Mutational analysis of a nanobody designed against a putative acyl-CoA N-acyltransferase

The target was a putative bacterial acyl-CoA N-acyltransferase: MEEQLETSPVAYSLIENKSDTAIGHIHFHPTFNDYTYEIGWVIHPDSQKKGYAFEAAKALMEHGFAKMNIQRIVATCQPENTASYQLMEKLGMRREGHFKQCIQRSNGEWCDEYFYAILKTEM

The starting nanobody, numbered sequentially along its chain, was: QVQLQESGGGLVQPGGSLRLSCAASGDTDSIVLSGWYRQSPGKQRELVATITYLGRTDHVYSVKGRFTISRENAKNAWYLQMNSLKPEDTGVYYCHAFTFLLELSWGQGTQVTVSS

Co-folded model of the target and the binder:
Amino acid sequence: MEEQLETSPVAYSLIENKSDTAIGHIHFHPTFNDYTYEIGWVIHPDSQKKGYAFEAAKALMEHGFAKMNIQRIVATCQPENTASYQLMEKLGMRREGHFKQCIQRSNGEWCDEYFYAILKTEM
Amino acid sequence: QVQLQESGGGLVQPGGSLRLSCAASGDTDSIVLSGWYRQSPGKQRELVATITYLGRTDHVYSVKGRFTISRENAKNAWYLQMNSLKPEDTGVYYCHAFTFLLELSWGQGTQVTVSS
Repeated sequence: MEEQLETSPVAYSLIENKSDTAIGHIHFHPTFNDYTYEIGWVIHPDSQKKGYAFEAAKALMEHGFAKMNIQRIVATCQPENTASYQLMEKLGMRREGHFKQCIQRSNGEWCDEYFYAILKTEM
Repeated sequence: QVQLQESGGGLVQPGGSLRLSCAASGDTDSIVLSGWYRQSPGKQRELVATITYLGRTDHVYSVKGRFTISRENAKNAWYLQMNSLKPEDTGVYYCHAFTFLLELSWGQGTQVTVSS
């Protein structure tokens, strides 16, 4: 399973690219194709660290659009994760979907996902 | 990897000025966010200011209007101009860089002491 995923853009979503504790956890990697990147984070409740996460995410998005030939950036979160989708909206991302029962938890429960995106021309 | 070296710290009287410099070497083209943190005695390290490769800046409220971050991309360097210094600005100042490889790098720190 994981080896097949590593040969496709979707496989990069399983690779954890962690940053230092100064910003919590952030990831930024190709998905779907070479011109679309997924961004994601664990939002630290400390407002100082939360502010750095916004600045780091915004800087990655700006750099990706300006320098890395990125056309589109996407992000997902569960609908109950208010802090996460509010950050996506603050970054200028638009909700493109609400995927129902798309993820099964280890306990067997099915969960929804919000799907957000932003295009190079929208930045 | 990115390596960082601070300079420009020192002792200054209240109301004085200092200019900190951070010189970057190594994989400097990967840097997307640069900045400064400080650590006051007995406190946690705190963010002071950030600047992106493209020049967008942000400063924490306590230093707005007094400190200015700037960047010189050709020299792989960024600066913190600190004006109207107060005793509470005393601390060790660290430059940092965040890369599109999701790596953080820190300098060794430079001491800033504001006292009469």

All structures and binding effects described here are computed predictions, not measurements.

For predicted binding to the target, R56L/F98M/T99L was strongly detrimental. In the starting design, which served as the template, Arg56 of CDR2 formed salt bridges with target Glu55 and Glu62 and rested against target Lys58. In CDR3, Phe98 lay against target Ile23, Ala56 and Leu60, while Thr99 only grazed target Leu60. The variant could not be placed reliably; the missing charge and missing ring were both plausible causes.

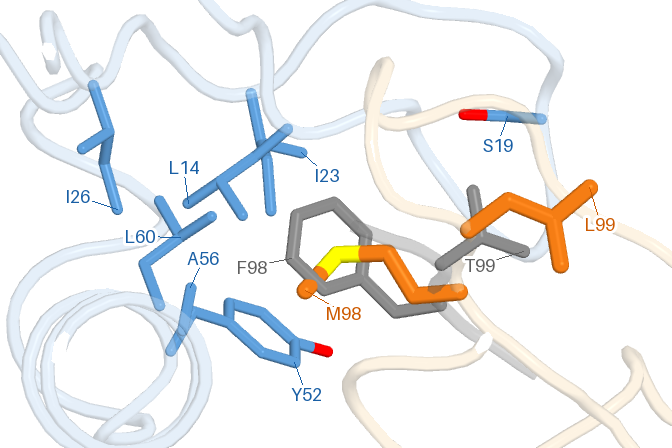
F98M and T99L near target Ile23, Ala56 and Leu60, with old side chains in gray, new ones in orange and target residues in blue. These views use one predicted model apiece and draw its polar contacts as dashes; the text goes by what most predictions agree on, which may be fewer bonds.

The next variant, F100I/L102F, was predicted to bind much more loosely than the template. In CDR3, Phe100 had contacted target His63, and Leu102 had sat against target Asn17, His27 and Leu60. No dependable complex emerged. Both positions stayed hydrophobic, which suggested that shape mattered at one or both.

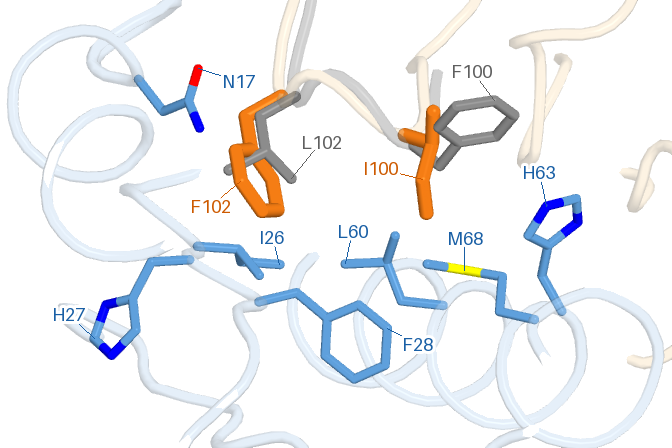
F100I and L102F with target Asn17, His27, Leu60 and His63.

What D58G/F98R did to modelled binding was to reduce it sharply. Glycine removed an acid in CDR2 that lay unfavorably near target Glu55, but arginine brought a charge to the nonpolar patch of target Ile23, Ala56 and Leu60. The binding mode became uncertain, and the cost of burying that charge may have outweighed any relief.

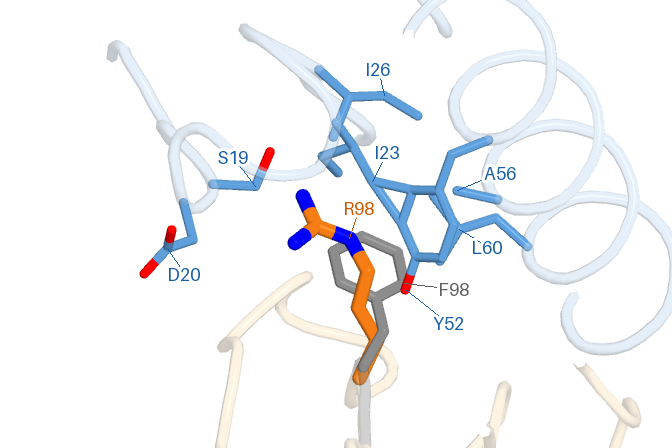
F98R laid onto the template's pose, beside target Ile23, Ala56 and Leu60.

When F98N/T99F/F100I was introduced, the predicted verdict was severe impairment. The binder lost the rings that had met target Ile23, Ala56, Leu60 and His63, and gained one at the marginal position 99. No credible arrangement was found, so moving the aromatic bulk along the loop apparently did not compensate.

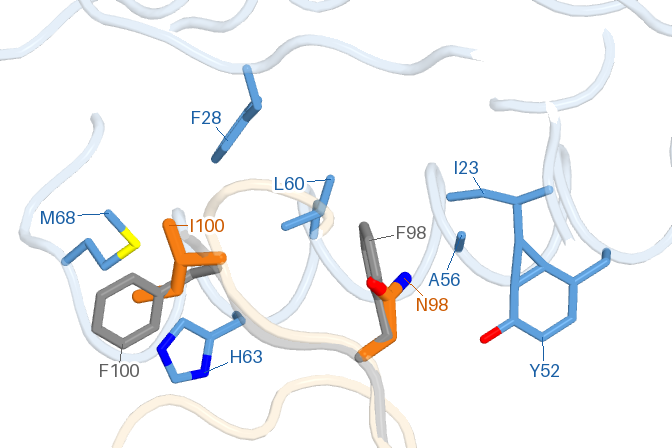
F98N and F100I laid onto the template's pose, near target Ile23, Leu60 and His63.

In this binder, D29Y/T99L/L104I greatly reduced predicted binding. Asp29 of CDR1 and Thr99 had merely brushed target His63 and Leu60, respectively, and Leu104 of CDR3 had leaned on target Asp20. These modest contacts did not explain why the variant lacked a well-defined complex.

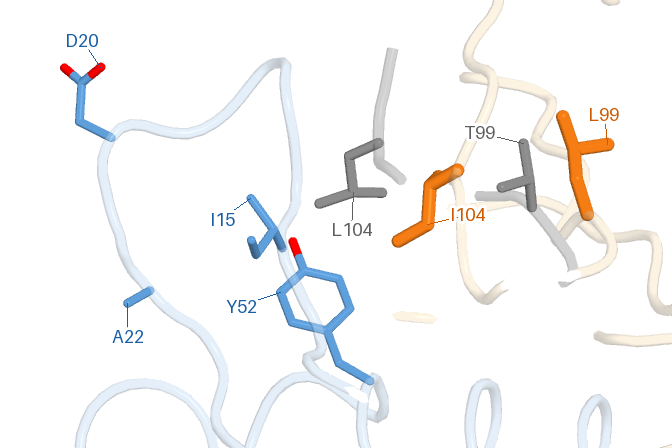
T99L and L104I with target Ile15, Asp20, Ala22 and Tyr52.

For computed binding, L33F/L54R/L104F was highly detrimental. Leu33 of CDR1 had nestled against Tyr52, Glu55, Ala56 and Ala59 on a target helix, whereas Leu54 of CDR2 only skimmed target Glu62 and Leu104 met target Asp20. The variant had no trustworthy pose. A ring may have been too large for the closely surrounded position 33, although that mutation was not isolated.

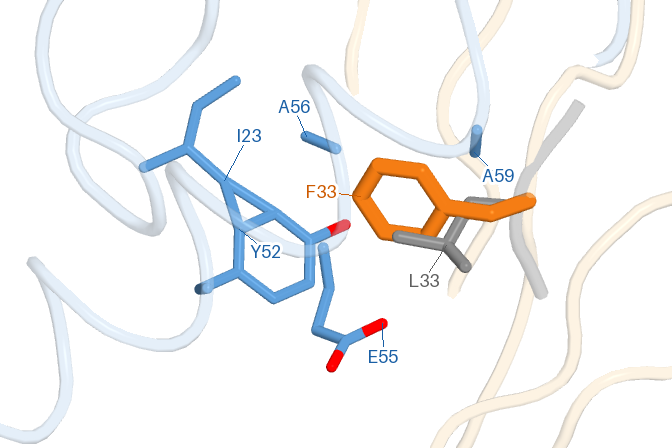
L33F laid onto the template's pose, against target Tyr52, Glu55, Ala56 and Ala59.

Evaluation of R56K/F100N/L102F gave a far looser predicted binder than the template. Lysine kept the charge at position 56 but lacked the broad guanidinium group that had engaged target Glu55 and Glu62. Asparagine made the partner of target His63 polar, and phenylalanine enlarged the partner of target His27 and Leu60. With no reliable structure, these effects could not be separated.

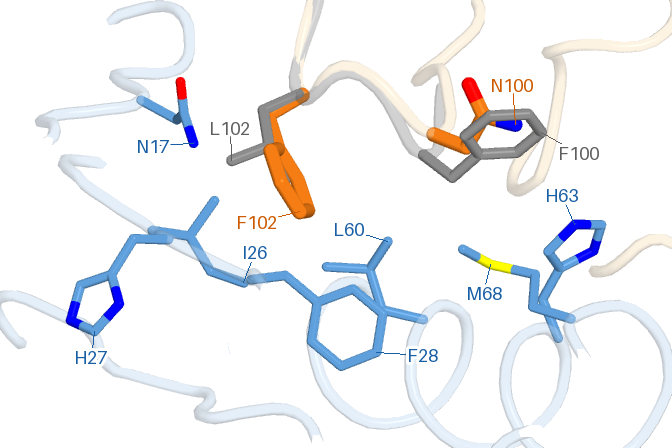
F100N and L102F laid onto the template's pose, near target His27, Leu60 and His63.

The effect of D58Y/F98I on predicted binding was a steep reduction. Tyrosine removed the like charge beside target Glu55, and isoleucine kept position 98 nonpolar, yet the complex was not convincingly modelled. A shorter, branched side chain perhaps could not span target Ile23, Ala56 and Leu60 as the flat ring had.

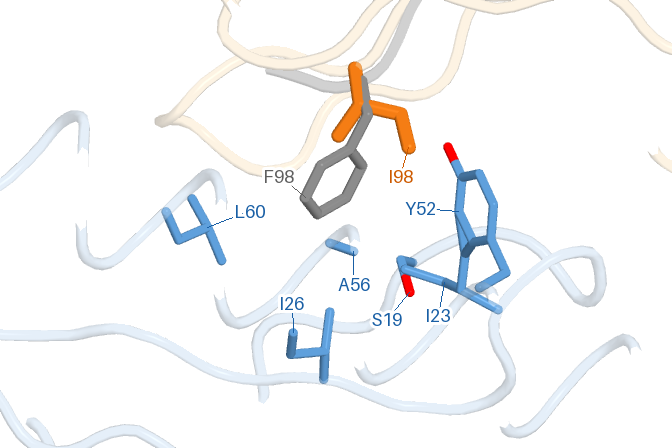
F98I laid onto the template's pose, with target Ile23, Ala56 and Leu60.

With L54P/F98H introduced, the computed verdict was heavy impairment, and the binder's position was left unresolved. Histidine retained a ring at position 98, but a smaller, more polar one, presumably less suited to target Ile23 and Leu60. Proline could also have distorted CDR2, even though Leu54 had hardly reached target Glu62.

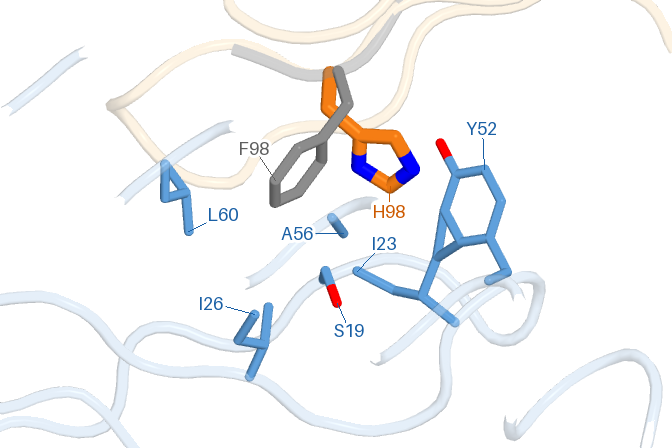
F98H laid onto the template's pose, facing target Ile23, Ala56 and Leu60.

In this nanobody, L33E/R56L/L102F drastically reduced modelled binding, leaving no dependable pose. Glutamate placed an acid where Leu33 had adjoined target Glu55, while leucine removed the arginine that had paired with that same residue. Together they probably turned attraction into repulsion, and the larger side chain at position 102 may have added crowding.

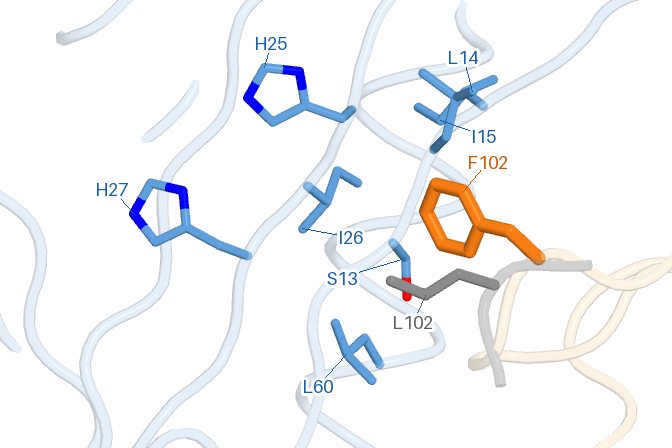
L102F among target Ile26, His27 and Leu60.

For predicted binding, F100L/L104I was essentially neutral. Leu100 kept the contact with target His63, so a ring appeared dispensable there. Ile104 lay against target Ile23 and Tyr52 instead of Asp20, chemically a more natural setting for a hydrocarbon, but there was no net gain and the template was retained.

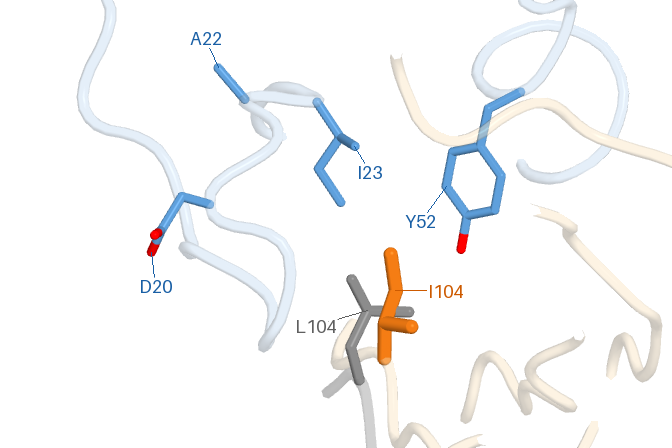
L104I with target Asp20, Ala22, Ile23 and Tyr52.

The variant Y53R/L102A was expected to be a much looser binder than the template, and it could not be positioned with confidence. Tyr53 of CDR2 had scarcely met target Lys67, near which arginine would add a like charge. Alanine removed most of the side chain that had reached target Asn17, His27 and Leu60, probably leaving a gap.

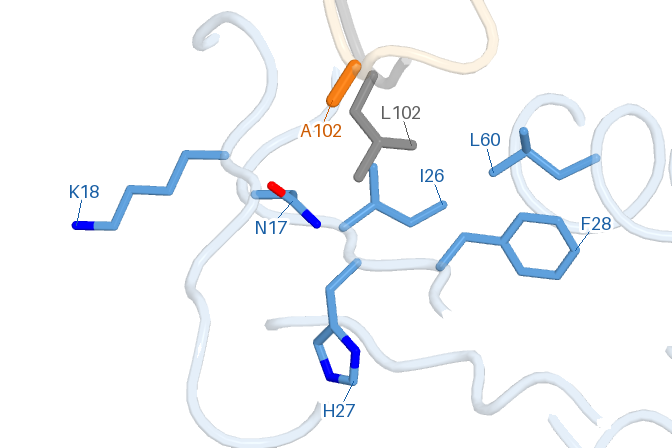
L102A laid onto the template's pose, near target Asn17, His27 and Leu60.

What V32I/D58Y/L104I did to predicted binding was to improve it, and this variant became the template. In CDR1, Ile32 kept valine's contacts with target Ala59 and His63 and extended to Leu60. Tyr58 settled against target Gly51 and Glu55, where aspartate had presented a like charge. Ile104 left target Asp20 and only grazed Ser13 and Tyr52. Fuller packing and relief of repulsion were reasonable explanations, though neither was isolated. The result also suggested that D58Y and L104I had not themselves caused the earlier losses.

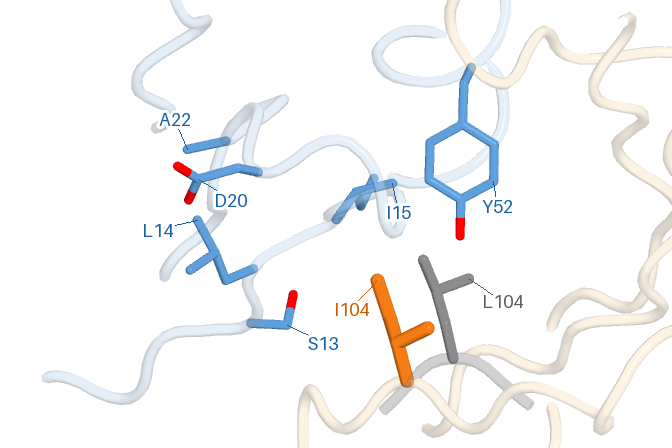
L104I with target Ser13, Asp20 and Tyr52.

When T50V/T52S was introduced into CDR2, the modelled verdict was improvement, and both mutations were carried forward. Valine, shaped like threonine but with a methyl for the hydroxyl, kept the contact with target Tyr52 and added Glu55. Ser52 made no lasting contact, where threonine had brushed target Ala59, and framework Tyr37 parted from target Tyr52. A more nonpolar surface beside that target ring may have outweighed these losses.

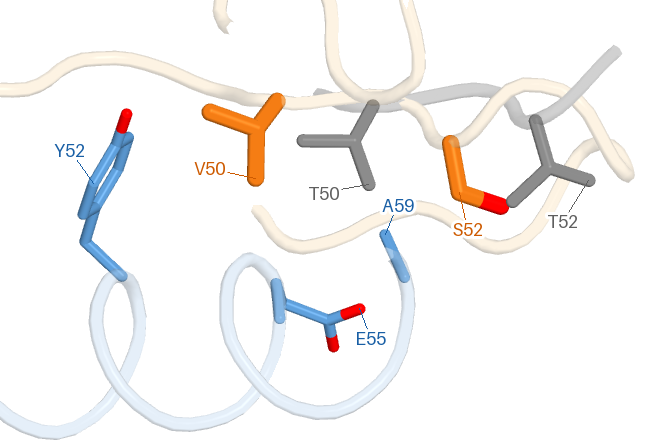
T50V and T52S with target Tyr52, Glu55 and Ala59.

In the updated binder, L33V/L101I sharply reduced predicted binding. Leu33 had fitted against target Tyr52, Glu55 and Ala56, while Leu101 of CDR3 only skimmed target Tyr12. No reliable complex was obtained. The shortening at position 33 was the likelier cause, in keeping with a site that required leucine's size and shape.

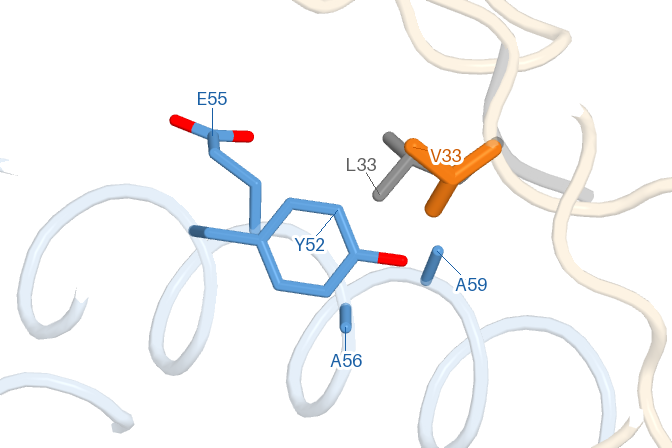
L33V laid onto the template's pose, beside target Tyr52, Glu55 and Ala56.

For computed binding, T57V/E103D was about neutral and was not adopted. In CDR2, Val57 gave up threonine's faint contact with target Glu55. In CDR3, Asp103 just reached target Asn17, where glutamate had had no persistent partner. Both positions seemed too peripheral for such conservative mutations to matter.

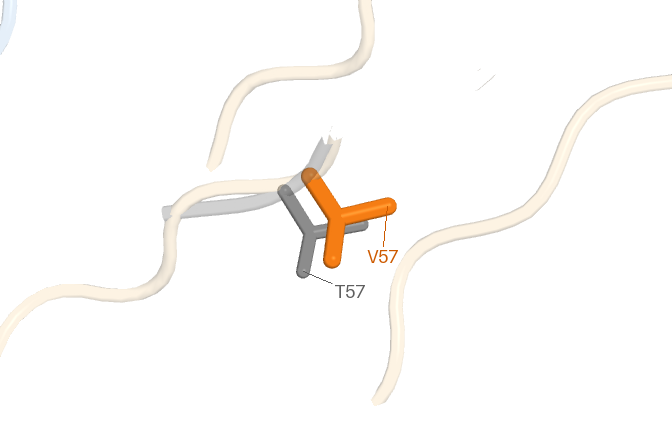
T57V, with no target residue close enough to be drawn.

Evaluation of I32L/L33A yielded a much looser predicted binder, without a credible pose. Leucine moved the branch point of the side chain that had met target Ala59, Leu60 and His63, and alanine withdrew most of the surface offered to target Tyr52, Glu55 and Ala56. Position 33 again came under suspicion, although a contribution from position 32 could not be excluded.

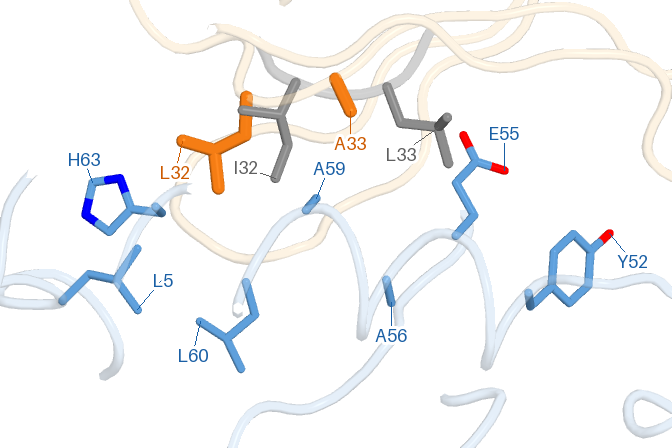
I32L and L33A with target Tyr52, Ala56, Ala59, Leu60 and His63.

The effect of Y58M/L101R was to improve predicted binding, and the variant replaced the template. Met58 lay against target Gly51 and Glu55, just as tyrosine had, while Arg101 lost leucine's slight contact with target Tyr12 and found no stable partner. The contacts did not account for the gain. Flexible methionine may have fitted the helix better, or arginine may have suited an exposed position.

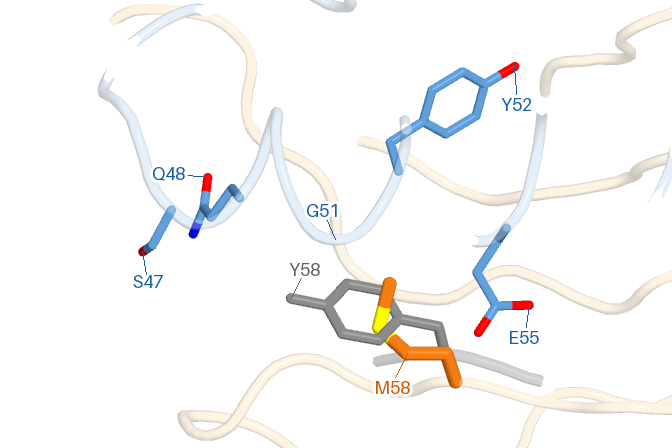
Y58M beside target Gly51, Tyr52 and Glu55.

With F100M/L102T introduced, the predicted verdict was impairment, and the template was kept. Met100 preserved the contact with target His63. Thr102 retained target Leu60 and picked up Ile26 but lost His27 and Phe28, while the binder's Phe98 gained contact with target Leu60. Since leucine had been tolerated at position 100, the smaller, more polar residue at 102 was the more probable cause.

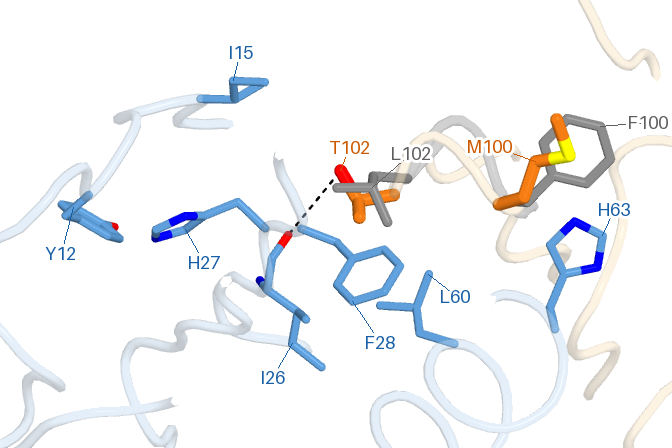
F100M and L102T with target Ile26, His27, Phe28, Leu60 and His63.

The best design overall carried V32I/T50V/T52S/D58M/L101R/L104I. It had a confidently modelled interface and was predicted to bind far better than the starting nanobody. Its sequence was: QVQLQESGGGLVQPGGSLRLSCAASGDTDSIILSGWYRQSPGKQRELVAVISYLGRTMHVYSVKGRFTISRENAKNAWYLQMNSLKPEDTGVYYCHAFTFRLEISWGQGTQVTVSS

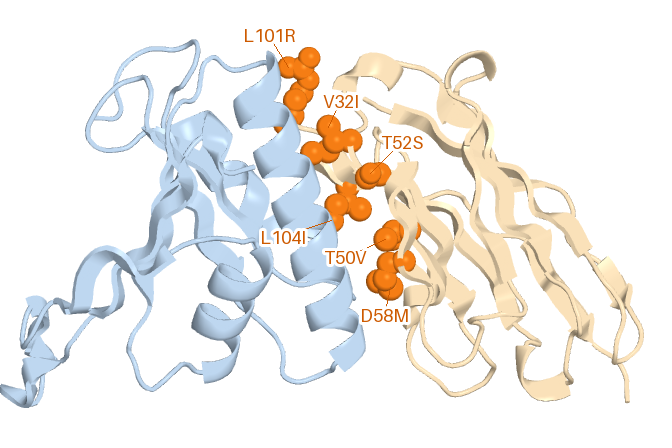
The final complex, with the target in pale blue, the binder in pale orange and the side chains that differ from the start as orange spheres.

Taken together, the predictions favored a binder that covered the target's helical surface from Gly51 to His63 with closely fitted, mostly nonpolar side chains. Target Tyr52 was central, surrounded by the binder's Leu33, Leu47 and Val50 and hydrogen-bonded to its His96. The binder's Ile32 covered target Ala59, Leu60 and His63, and its Phe98 and Leu102 linked the helix to the strand bearing target Ile26, His27 and Phe28. At the edge, the binder's Tyr37, Ile104 and Trp106 met target Ile23, and its Glu46 hydrogen-bonded to target Gln48. The acidic Glu55 and Glu62 of the target were best served by arginine at binder position 56, with an uncharged residue such as methionine or tyrosine at 58. Binder position 100 accepted either phenylalanine or leucine against target His63, and positions 57 and 103 tolerated conservative change.

The predictions argued against placing acids near target Glu55, putting polar or charged groups at binder position 98, and enlarging or shrinking the leucines at 33 and 102. Every variant that replaced the binder's Leu33, Arg56, Phe98 or Leu102 fared worse, although always alongside other mutations. The favored course was to preserve these residues and refine the fit of their neighbors.